Sequence edits to a minibinder against a DUF3368 domain-containing protein

The target was a DUF3368 domain-containing protein from Cyanobacteriota, possibly a single domain of it.

Target sequence: MIVVSDTSPLGSLALVDHVGLLQKIYSTVIIPEIVADELAAAQETRIQQLLTLEWIQVQPLSNITVAETLQQARRLDPGEAHAIVLAIQIKADELLIDERLGRREAKRYGLPVVGLLGVLLIAKQRTLIPKVQPIMDALVNQAGFRVSPQLYQRVLALSQEA

Starting binder sequence: DDEDRRELRRLLRRLRRLAERDPDMRILYRRVTRRGFSLHDFRREAVEFVDSGEFDPNSPESLAFILYLVQDFDDDEEE

A model of the two together, with the target as the first chain:
Amino acid sequence: MIVVSDTSPLGSLALVDHVGLLQKIYSTVIIPEIVADELAAAQETRIQQLLTLEWIQVQPLSNITVAETLQQARRLDPGEAHAIVLAIQIKADELLIDERLGRREAKRYGLPVVGLLGVLLIAKQRTLIPKVQPIMDALVNQAGFRVSPQLYQRVLALSQEA
Amino acid sequence: DDEDRRELRRLLRRLRRLAERDPDMRILYRRVTRRGFSLHDFRREAVEFVDSGEFDPNSPESLAFILYLVQDFDDDEEE
């Protein structure tokens, strides 16, 4: 399975000390060079330390201009644009991307998208975590993750916790 | 528009494959294929399927598919 990630899902999971779920689910996560640069530039040490993980691998884009064009035309963050283009380039099986605009743009290219809520539901279903709710609450409170009250309740229903 | 129709076709193909193994996805498939739904209507059906308690996730792929639709519906409602 080939999985490409944007910056935000990795950073958010690092802030709540659950990035290891990605190794258990996907084995290897691939990131473009600009995502690696964004992680390295983070002030939080736990985020910077993600680059020491052997299962997070950096791959270059073959054509950075394509990603820069997409970024400008669609007003995407650089990490999002580069992650989308890298996922297309290497025919990724999934793209780990959480922001509304980035998810919408990835879907236009037919990329299978997964977000943090999807990672948590998969982790619960695989018995890697006992409950989704405490981690989702930590993401909201510690990583600035936003979820509407309706989506929050639907996620708990899907995880069989409400 | 053309992008919505392409997305709807991709979602229907994925749902059809899931419906081969998942009885709950088969119920959803019948609902959306019998009516000629828009992309928004498809997402609304998925939300109603969850809210009614009819959906009982029995595979990671079916769970991910439903969350995908539910999250997109939630995004649209926030506009």
């Amino acid at each position: 399975m080939i999985v490409v990630s944007d910056t935000s899902p990795l950073g958010s999971l690092a802030l709540v000390d659950h990035v290891g779920l990605l190794q258990k689910i996907y084995s290897t996560v691939i990131i473009p060079e600009i995502v690696a640069d964004e992680l390295a530039a983070a002030q939080e040490t736990r985020i910077q330390q993600l680059l020491t993980l052997e299962w997070i691998q950096v791959q270059p884009l073959s054509n950075i201009t394509v990603a820069e064009t997409l970024q400008q035309a669609r007003r995407l963050d650089p990490g999002e644009a580069h992650a989308i283009v890298l996922a297309i380039q290497i025919k990724a099986d999934e793209l780990l991307i959480d922001e509304r605009l980035g998810r919408r743009e990835a879907k236009r290219y037919g990329l299978p998208v997964v977000g943090l809520l999807g990672v948590l539901l998969i982790a619960k279903q695989r018995t890697l975590i006992p409950k989704v709710q405490p981690i989702m609450d930590a993401l909201v409170n510690q990583a600035g993750f936003r979820v509407s009250p309706q989506l929050y309740q639907r996620v708990l229903a899907l995880s069989q916790e409400a | 528009d053309d992008e919505d129709r392409r997305e709807l076709r991709r979602l229907l193909r994925r749902l059809r494959r899931l419906a081969e193994r998942d009885p709950d996805m088969r119920i959803l498939y019948r609902r959306v294929t019998r009516r000629g739904f828009s992309l928004h209507d498809f997402r609304r059906e998925a939300v109603e399927f969850v809210d009614s308690g009819e959906f009982d996730p029995n595979s990671p792929e079916s769970l991910a598919f439903i969350l995908y639709l539910v999250q997109d519906f939630d995004d649209d409602e926030e506009e």

All structures and outcomes below were computed predictions, and none was measured in a laboratory.

Step 1. Arginine 10, in the binder's first helix, was changed to leucine. The arginine had hydrogen-bonded to the backbone of target Lys107 and rested against target Gly110. The edit was predicted to impair binding and was discarded. Leu10 only grazed those residues, and binder Arg43 came close to the like charge of target Lys107, although binder Asp72 gained a salt bridge to target Arg103. Leucine is shorter than arginine and cannot donate a side-chain hydrogen bond, which may explain the result.

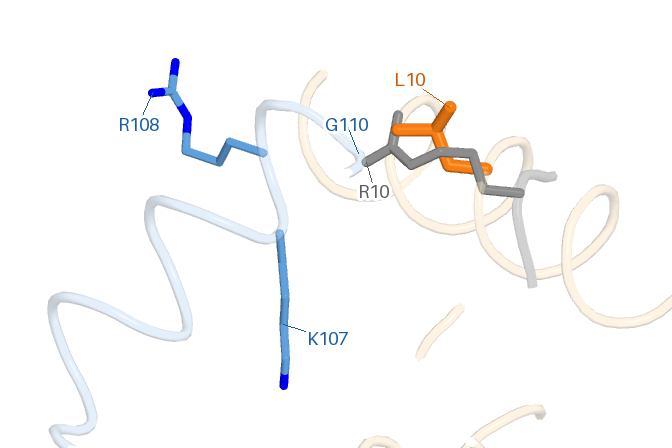
Arginine 10 to leucine beside target Lys107, Arg108 and Gly110, with the old side chain in gray, the new one in orange and target residues in blue. These views use one predicted model apiece and draw its polar contacts as dashes; only those that persist from model to model count as bonds in the text.

Step 2. Serine 59, in the loop before the binder's fourth helix, was changed to glycine. Its backbone had formed a hydrogen bond with target Gln125. As modelled, the glycine variant bound the target less well than the working design, and it was dropped. Gly59 kept only marginal contact with Gln125. Glycine can make the same backbone bonds as serine, so the cost may have come from a more flexible loop.

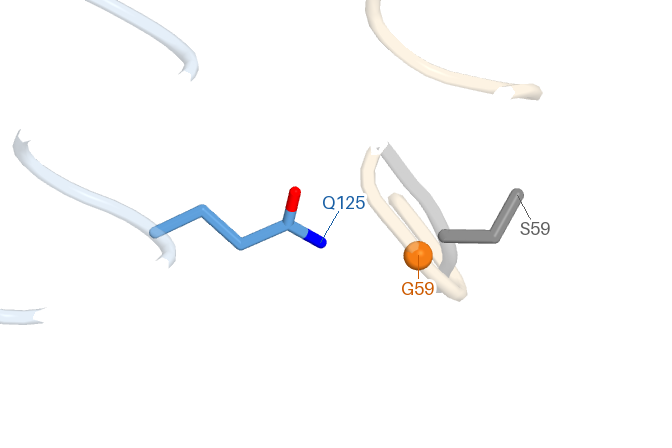
Serine 59 to glycine, with target Gln125.

Step 3. Aspartate 51 to asparagine, in the binder's third helix, was combined with aspartate 75 to glycine, in the fourth. Asp51 had formed a salt bridge with target Arg154, while Asp75 had lain against target Arg100 and paired with target Arg103. Had these edits been adopted, the target would have been held far more weakly, according to the prediction. The variant could not be placed on the target with confidence and was rejected. Each edit removed a negative charge facing arginine, and glycine also tends to destabilize helices, but their effects could not be separated.

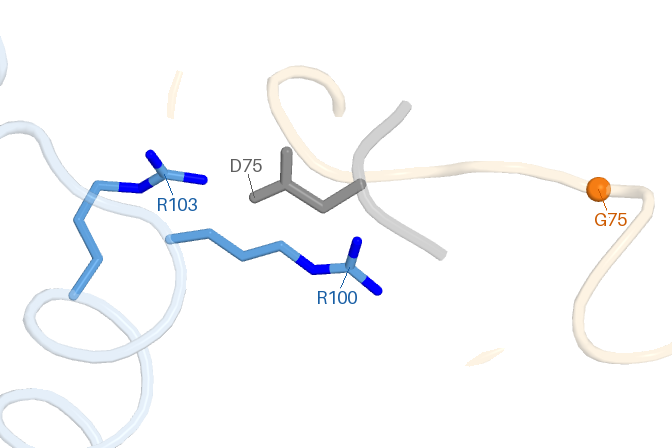
Aspartate 75 to glycine near target Arg100 and Arg103, with the variant overlaid on the earlier design's pose.

Step 4. Proline 57, a binder loop residue in faint contact with target Leu158 and Gln160, was changed to leucine. The model expected binding to hold, and the proline stayed. Leu57 remained peripheral, brushing those residues and target Gln125. The backbone hydrogen bond to Gln125 passed from binder Ser59 to Asn58, binder Leu63 exchanged target Leu121 for Gln125, and binder Phe55 reached target Ala157. The loop apparently traded contacts without net benefit.

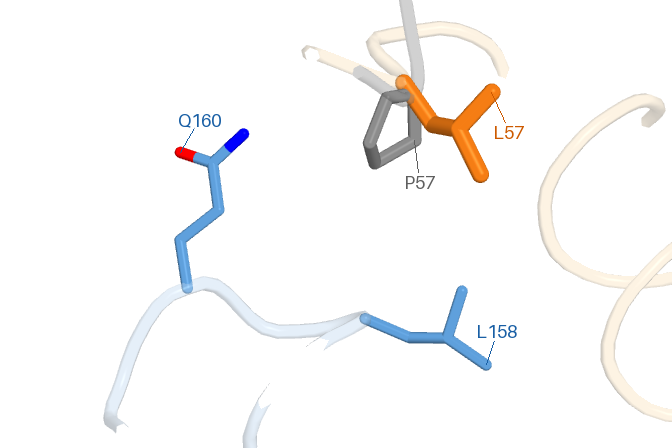
Proline 57 to leucine, with target Leu158 and Gln160.

Step 5. Glutamate 3, which formed a salt bridge from the binder's first helix to target Arg108, was changed to aspartate. This made essentially no difference to predicted binding, and the working design was unchanged. Asp3 made the same salt bridge, suggesting that either acidic side chain was long enough here.

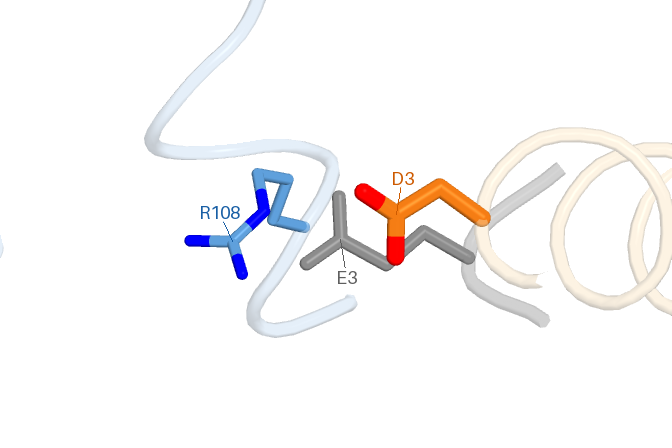
Glutamate 3 to aspartate, with target Arg108.

Step 6. Binder arginine 10 and aspartate 51 were both changed to tyrosine. Arg10 had contacted target Gly110 and the backbone of target Lys107, and Asp51 had paired with target Arg154. The double variant was predicted to bind the target far worse and was set aside. The model found no reliable arrangement for the complex. Bulky neutral rings may have suited these polar contacts poorly. Replacing Arg10 had already been unfavorable in step 1, but the share of each tyrosine was unknown.

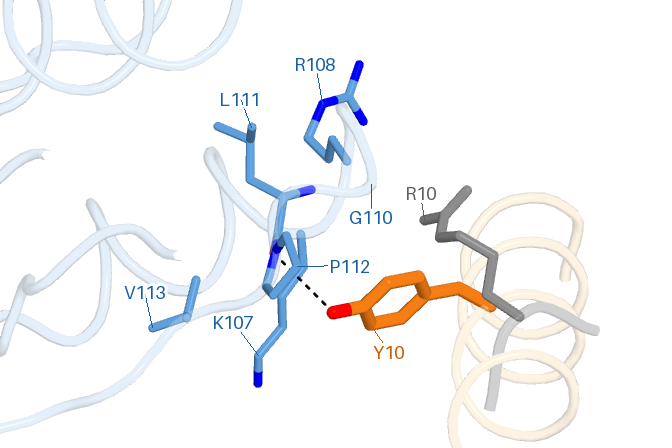
Arginine 10 to tyrosine, with target Lys107, Arg108, Gly110, Leu111, Pro112 and Val113.

Step 7. Glutamate 79, the binder's last residue, was changed to serine. It had made only fleeting contact with target Arg100. With this edit, the target was predicted to be held much more weakly, so the glutamate was retained. Ser79 had no stable contact with the target. Binder Ser59 lost its hydrogen bond to target Gln125, and binder Leu63 came to rest against that residue. These small changes did not explain so large an effect, though the acidic tail may have contributed a general attraction to the target's basic side chains.

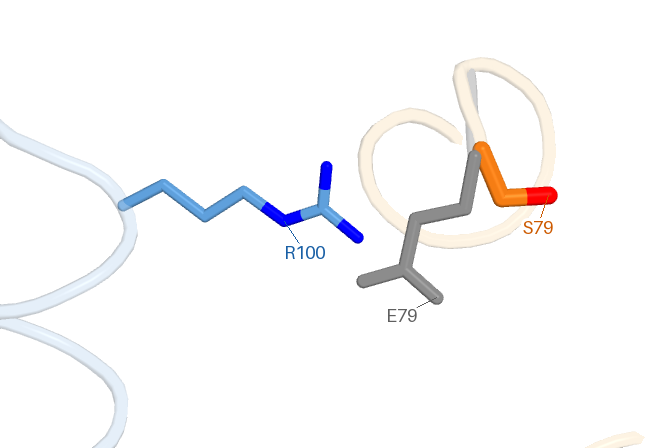
Glutamate 79 to serine, with target Arg100.

Step 8. Aspartate 51 to methionine was paired with leucine 63 to glutamine. Binder Asp51 had formed the salt bridge to target Arg154, and Leu63, in the fourth helix, had sat against target Leu121 and Leu158. The model expected binding to stay about level, and neither edit was kept. Met51 lay along target Gln153, Arg154 and Ala157, while Gln63 still contacted both leucines. Among other shifts, binder Val70 gained a backbone hydrogen bond to target Arg154, and the hydrogen bonds from binder Ser59 to target Gln125 and from binder Asp74 to target Ser148 disappeared. The salt bridge was thus dispensable in this combination, perhaps because methionine's flexible chain supplied packing in its place.

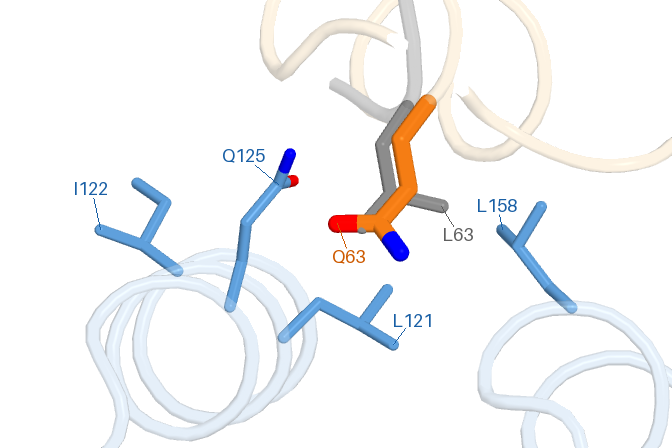
Leucine 63 to glutamine, with target Leu121, Ile122, Gln125 and Leu158.

Step 9. Tyrosine 68, in the binder's fourth helix, was changed to methionine. Its ring had lain against target Lys107 and Val113. The edit was predicted to improve binding, and the variant became the working design. Met68 kept the contact with Lys107 but not with Val113, and binder Ser59 lost its hydrogen bond to target Gln125. No added contact accounted for the gain. A slim, flexible side chain may have fitted beside the lysine's hydrocarbon stem more easily than a rigid ring.

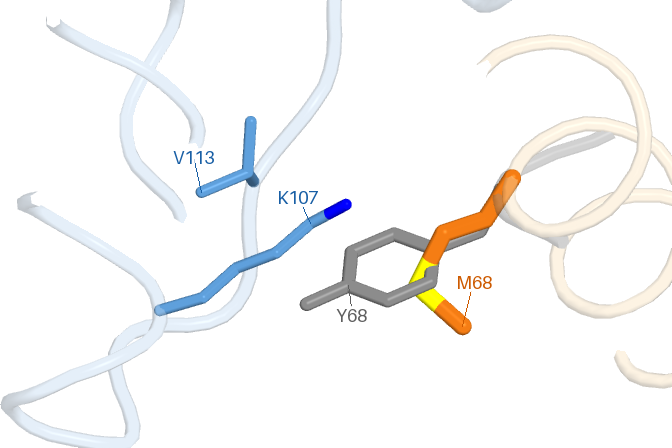
Tyrosine 68 to methionine, with target Lys107 and Val113.

Step 10. Two binder loop edits were made together, phenylalanine 37 to glycine and asparagine 58 to leucine. Phe37 had no lasting contact with the target, and Asn58 had only skimmed target Gln125. As modelled, the variant bound the target better, and both edits were carried forward. Gly37 remained off the interface, while the backbone of Leu58 hydrogen-bonded to Gln125. Salt bridges from binder Asp75 and Glu78 to target Arg100, and from binder Glu79 to target Arg104, were lost. Because the new bond used the backbone, any benefit from leucine may have come through loop shape, and an indirect effect of Gly37 could not be excluded.

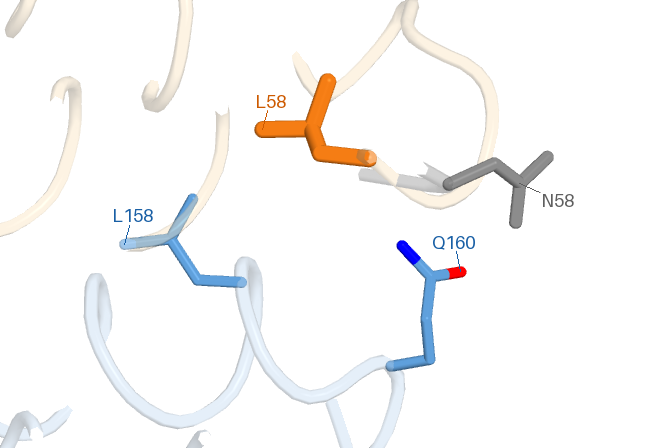
Asparagine 58 to leucine, with target Leu158 and Gln160.

Step 11. Glutamate 7 to leucine, in the binder's first helix, was combined with aspartate 75 to asparagine. Glu7 had been in slight contact with target Lys107, and Asp75 had lain against target Arg100 while pairing with target Arg103. Adopting these edits would have loosened the predicted hold on the target, and they were not kept. Leu7 made no persistent contact, and Asn75 stayed against Arg100 without the salt bridge. Loss of negative charge near this basic surface was a likely cause, consistent with step 3, although neither edit was tested alone.

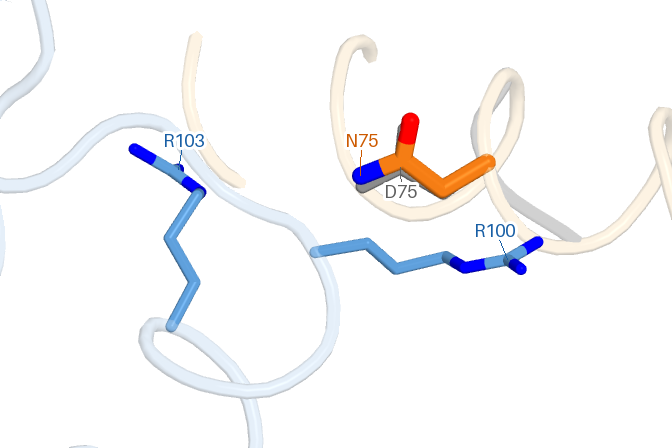
Aspartate 75 to asparagine, with target Arg100 and Arg103.

Step 12. Glutamate 7 to phenylalanine was combined with aspartate 72 to asparagine. Binder Glu7 had grazed target Lys107, and Asp72, in the fourth helix, had formed a salt bridge with the same lysine. The model expected binding to fall sharply, and the pair was rejected. Phe7 made no consistent contact, and Asn72 offered Lys107 a neutral hydrogen bond. Binder Pro57 lost contact with target Gln160, while binder Glu79 regained its salt bridge to target Arg104. Removing both acids near Lys107 plausibly weakened the modelled attraction, but the loss could not be assigned to either edit.

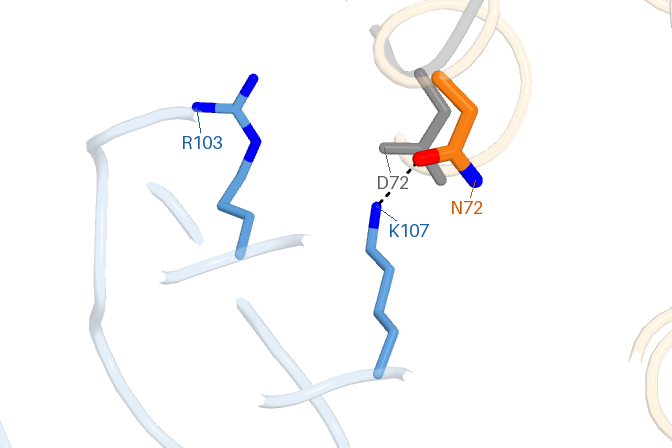
Aspartate 72 to asparagine, with target Arg103 and Lys107.

Step 13. Binder leucine 63, which sat against target Leu121 and Leu158, was changed to alanine. This left predicted binding much as it was, and the leucine remained. Ala63 scarcely reached those leucines or target Gln125. Binder Phe55 lost contact with target Leu158, and binder Leu58 lost its hydrogen bond to Gln125. Together with step 8, this suggested that position 63 did not need a large hydrophobic side chain, perhaps because binder Leu67 covered the same leucines.

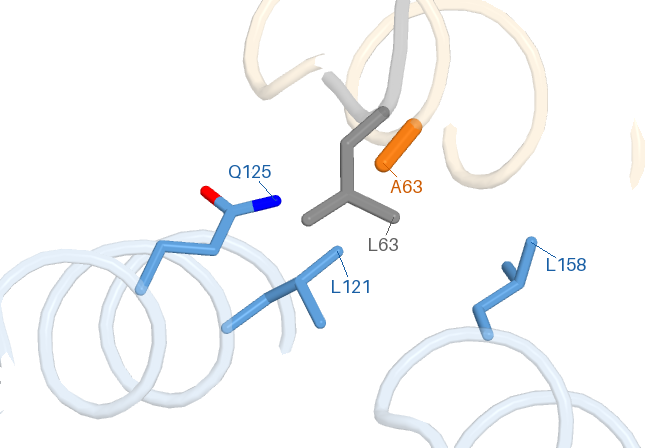
Leucine 63 to alanine, with target Leu121, Gln125 and Leu158.

Step 14. Binder aspartate 75, which contacted target Arg100 and paired with target Arg103, was changed to glutamate. The variant was expected to bind the target about equally well and did not replace the working design. Glu75 preserved both interactions, and binder Glu78 regained a salt bridge to Arg100. Read alongside steps 3 and 11, this suggested that charge mattered more here than length.

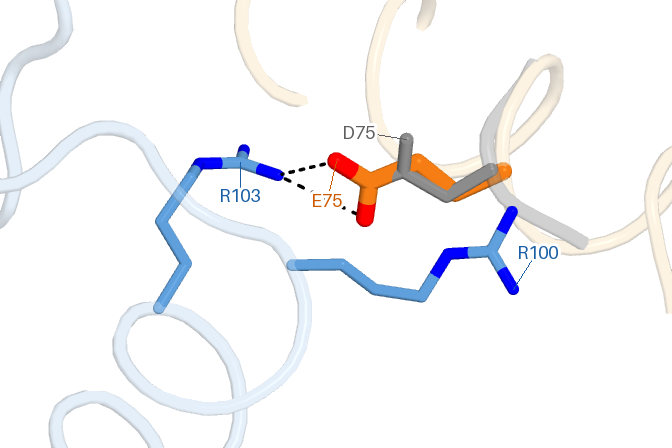
Aspartate 75 to glutamate, with target Arg100 and Arg103.

Step 15. Valine 47 to alanine, in the binder's third helix, was combined with isoleucine 66 to methionine, in the fourth. Val47 had rested against target Arg154, and Ile66 against target Leu158. With these edits, the target was predicted to be held more tightly, and both were adopted. Ala47 still contacted Arg154, whereas Met66 only brushed Leu158, so the contacts did not explain the gain. Both edits replaced a beta-branched residue with one better suited to a helix, which may have stabilized the binder, but neither was isolated.

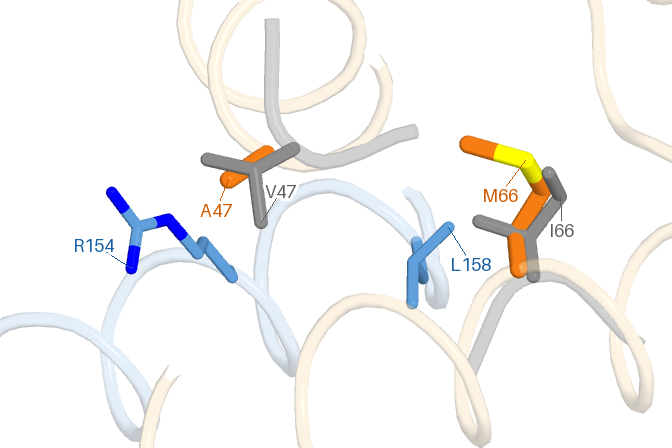
Valine 47 to alanine and isoleucine 66 to methionine, with target Arg154 and Leu158.

The working design after step 15 was the best overall. It carried phenylalanine 37 to glycine, valine 47 to alanine, asparagine 58 to leucine, isoleucine 66 to methionine and tyrosine 68 to methionine. It was predicted to bind far better than the starting design, with a confidently modelled interface.

Final binder sequence: DDEDRRELRRLLRRLRRLAERDPDMRILYRRVTRRGGSLHDFRREAAEFVDSGEFDPLSPESLAFMLMLVQDFDDDEEE

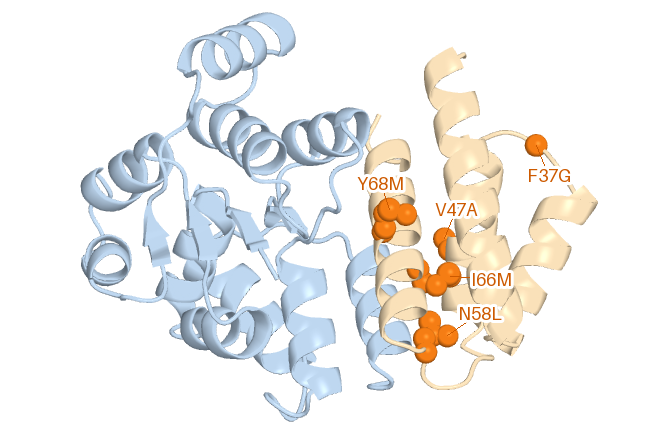
The final complex, with the target in pale blue, the binder in pale orange and side chains that differ from the start as orange spheres.

Overall, the predictions favored a binder with acids facing the target's basic residues. Binder Asp72 paired with target Arg103 and Lys107, and either aspartate or glutamate served at position 75, against target Arg103, and at position 3, against target Arg108. Binder Asp51 paired with target Arg154, although methionine was tolerated there alongside Gln63.

The favored design also covered the target's hydrophobic patch of Leu117, Leu121 and Leu158, using binder Val50, Phe55, Leu63 and Leu67. Of these, only position 63 was varied, and it proved permissive. The unedited binder residues Val70, Gln71 and Asp74 contacted target Arg154, Arg103 and Ser148, respectively. Methionine was preferred to tyrosine at binder position 68, while Gly37 with Leu58, and Ala47 with Met66, were supported only as pairs.

The predictions argued against replacing binder Arg10 with leucine or tyrosine, placing glycine at position 59 or changing the terminal Glu79 to serine. They also disfavored every combination that removed the negative charge at binder position 7, 72 or 75.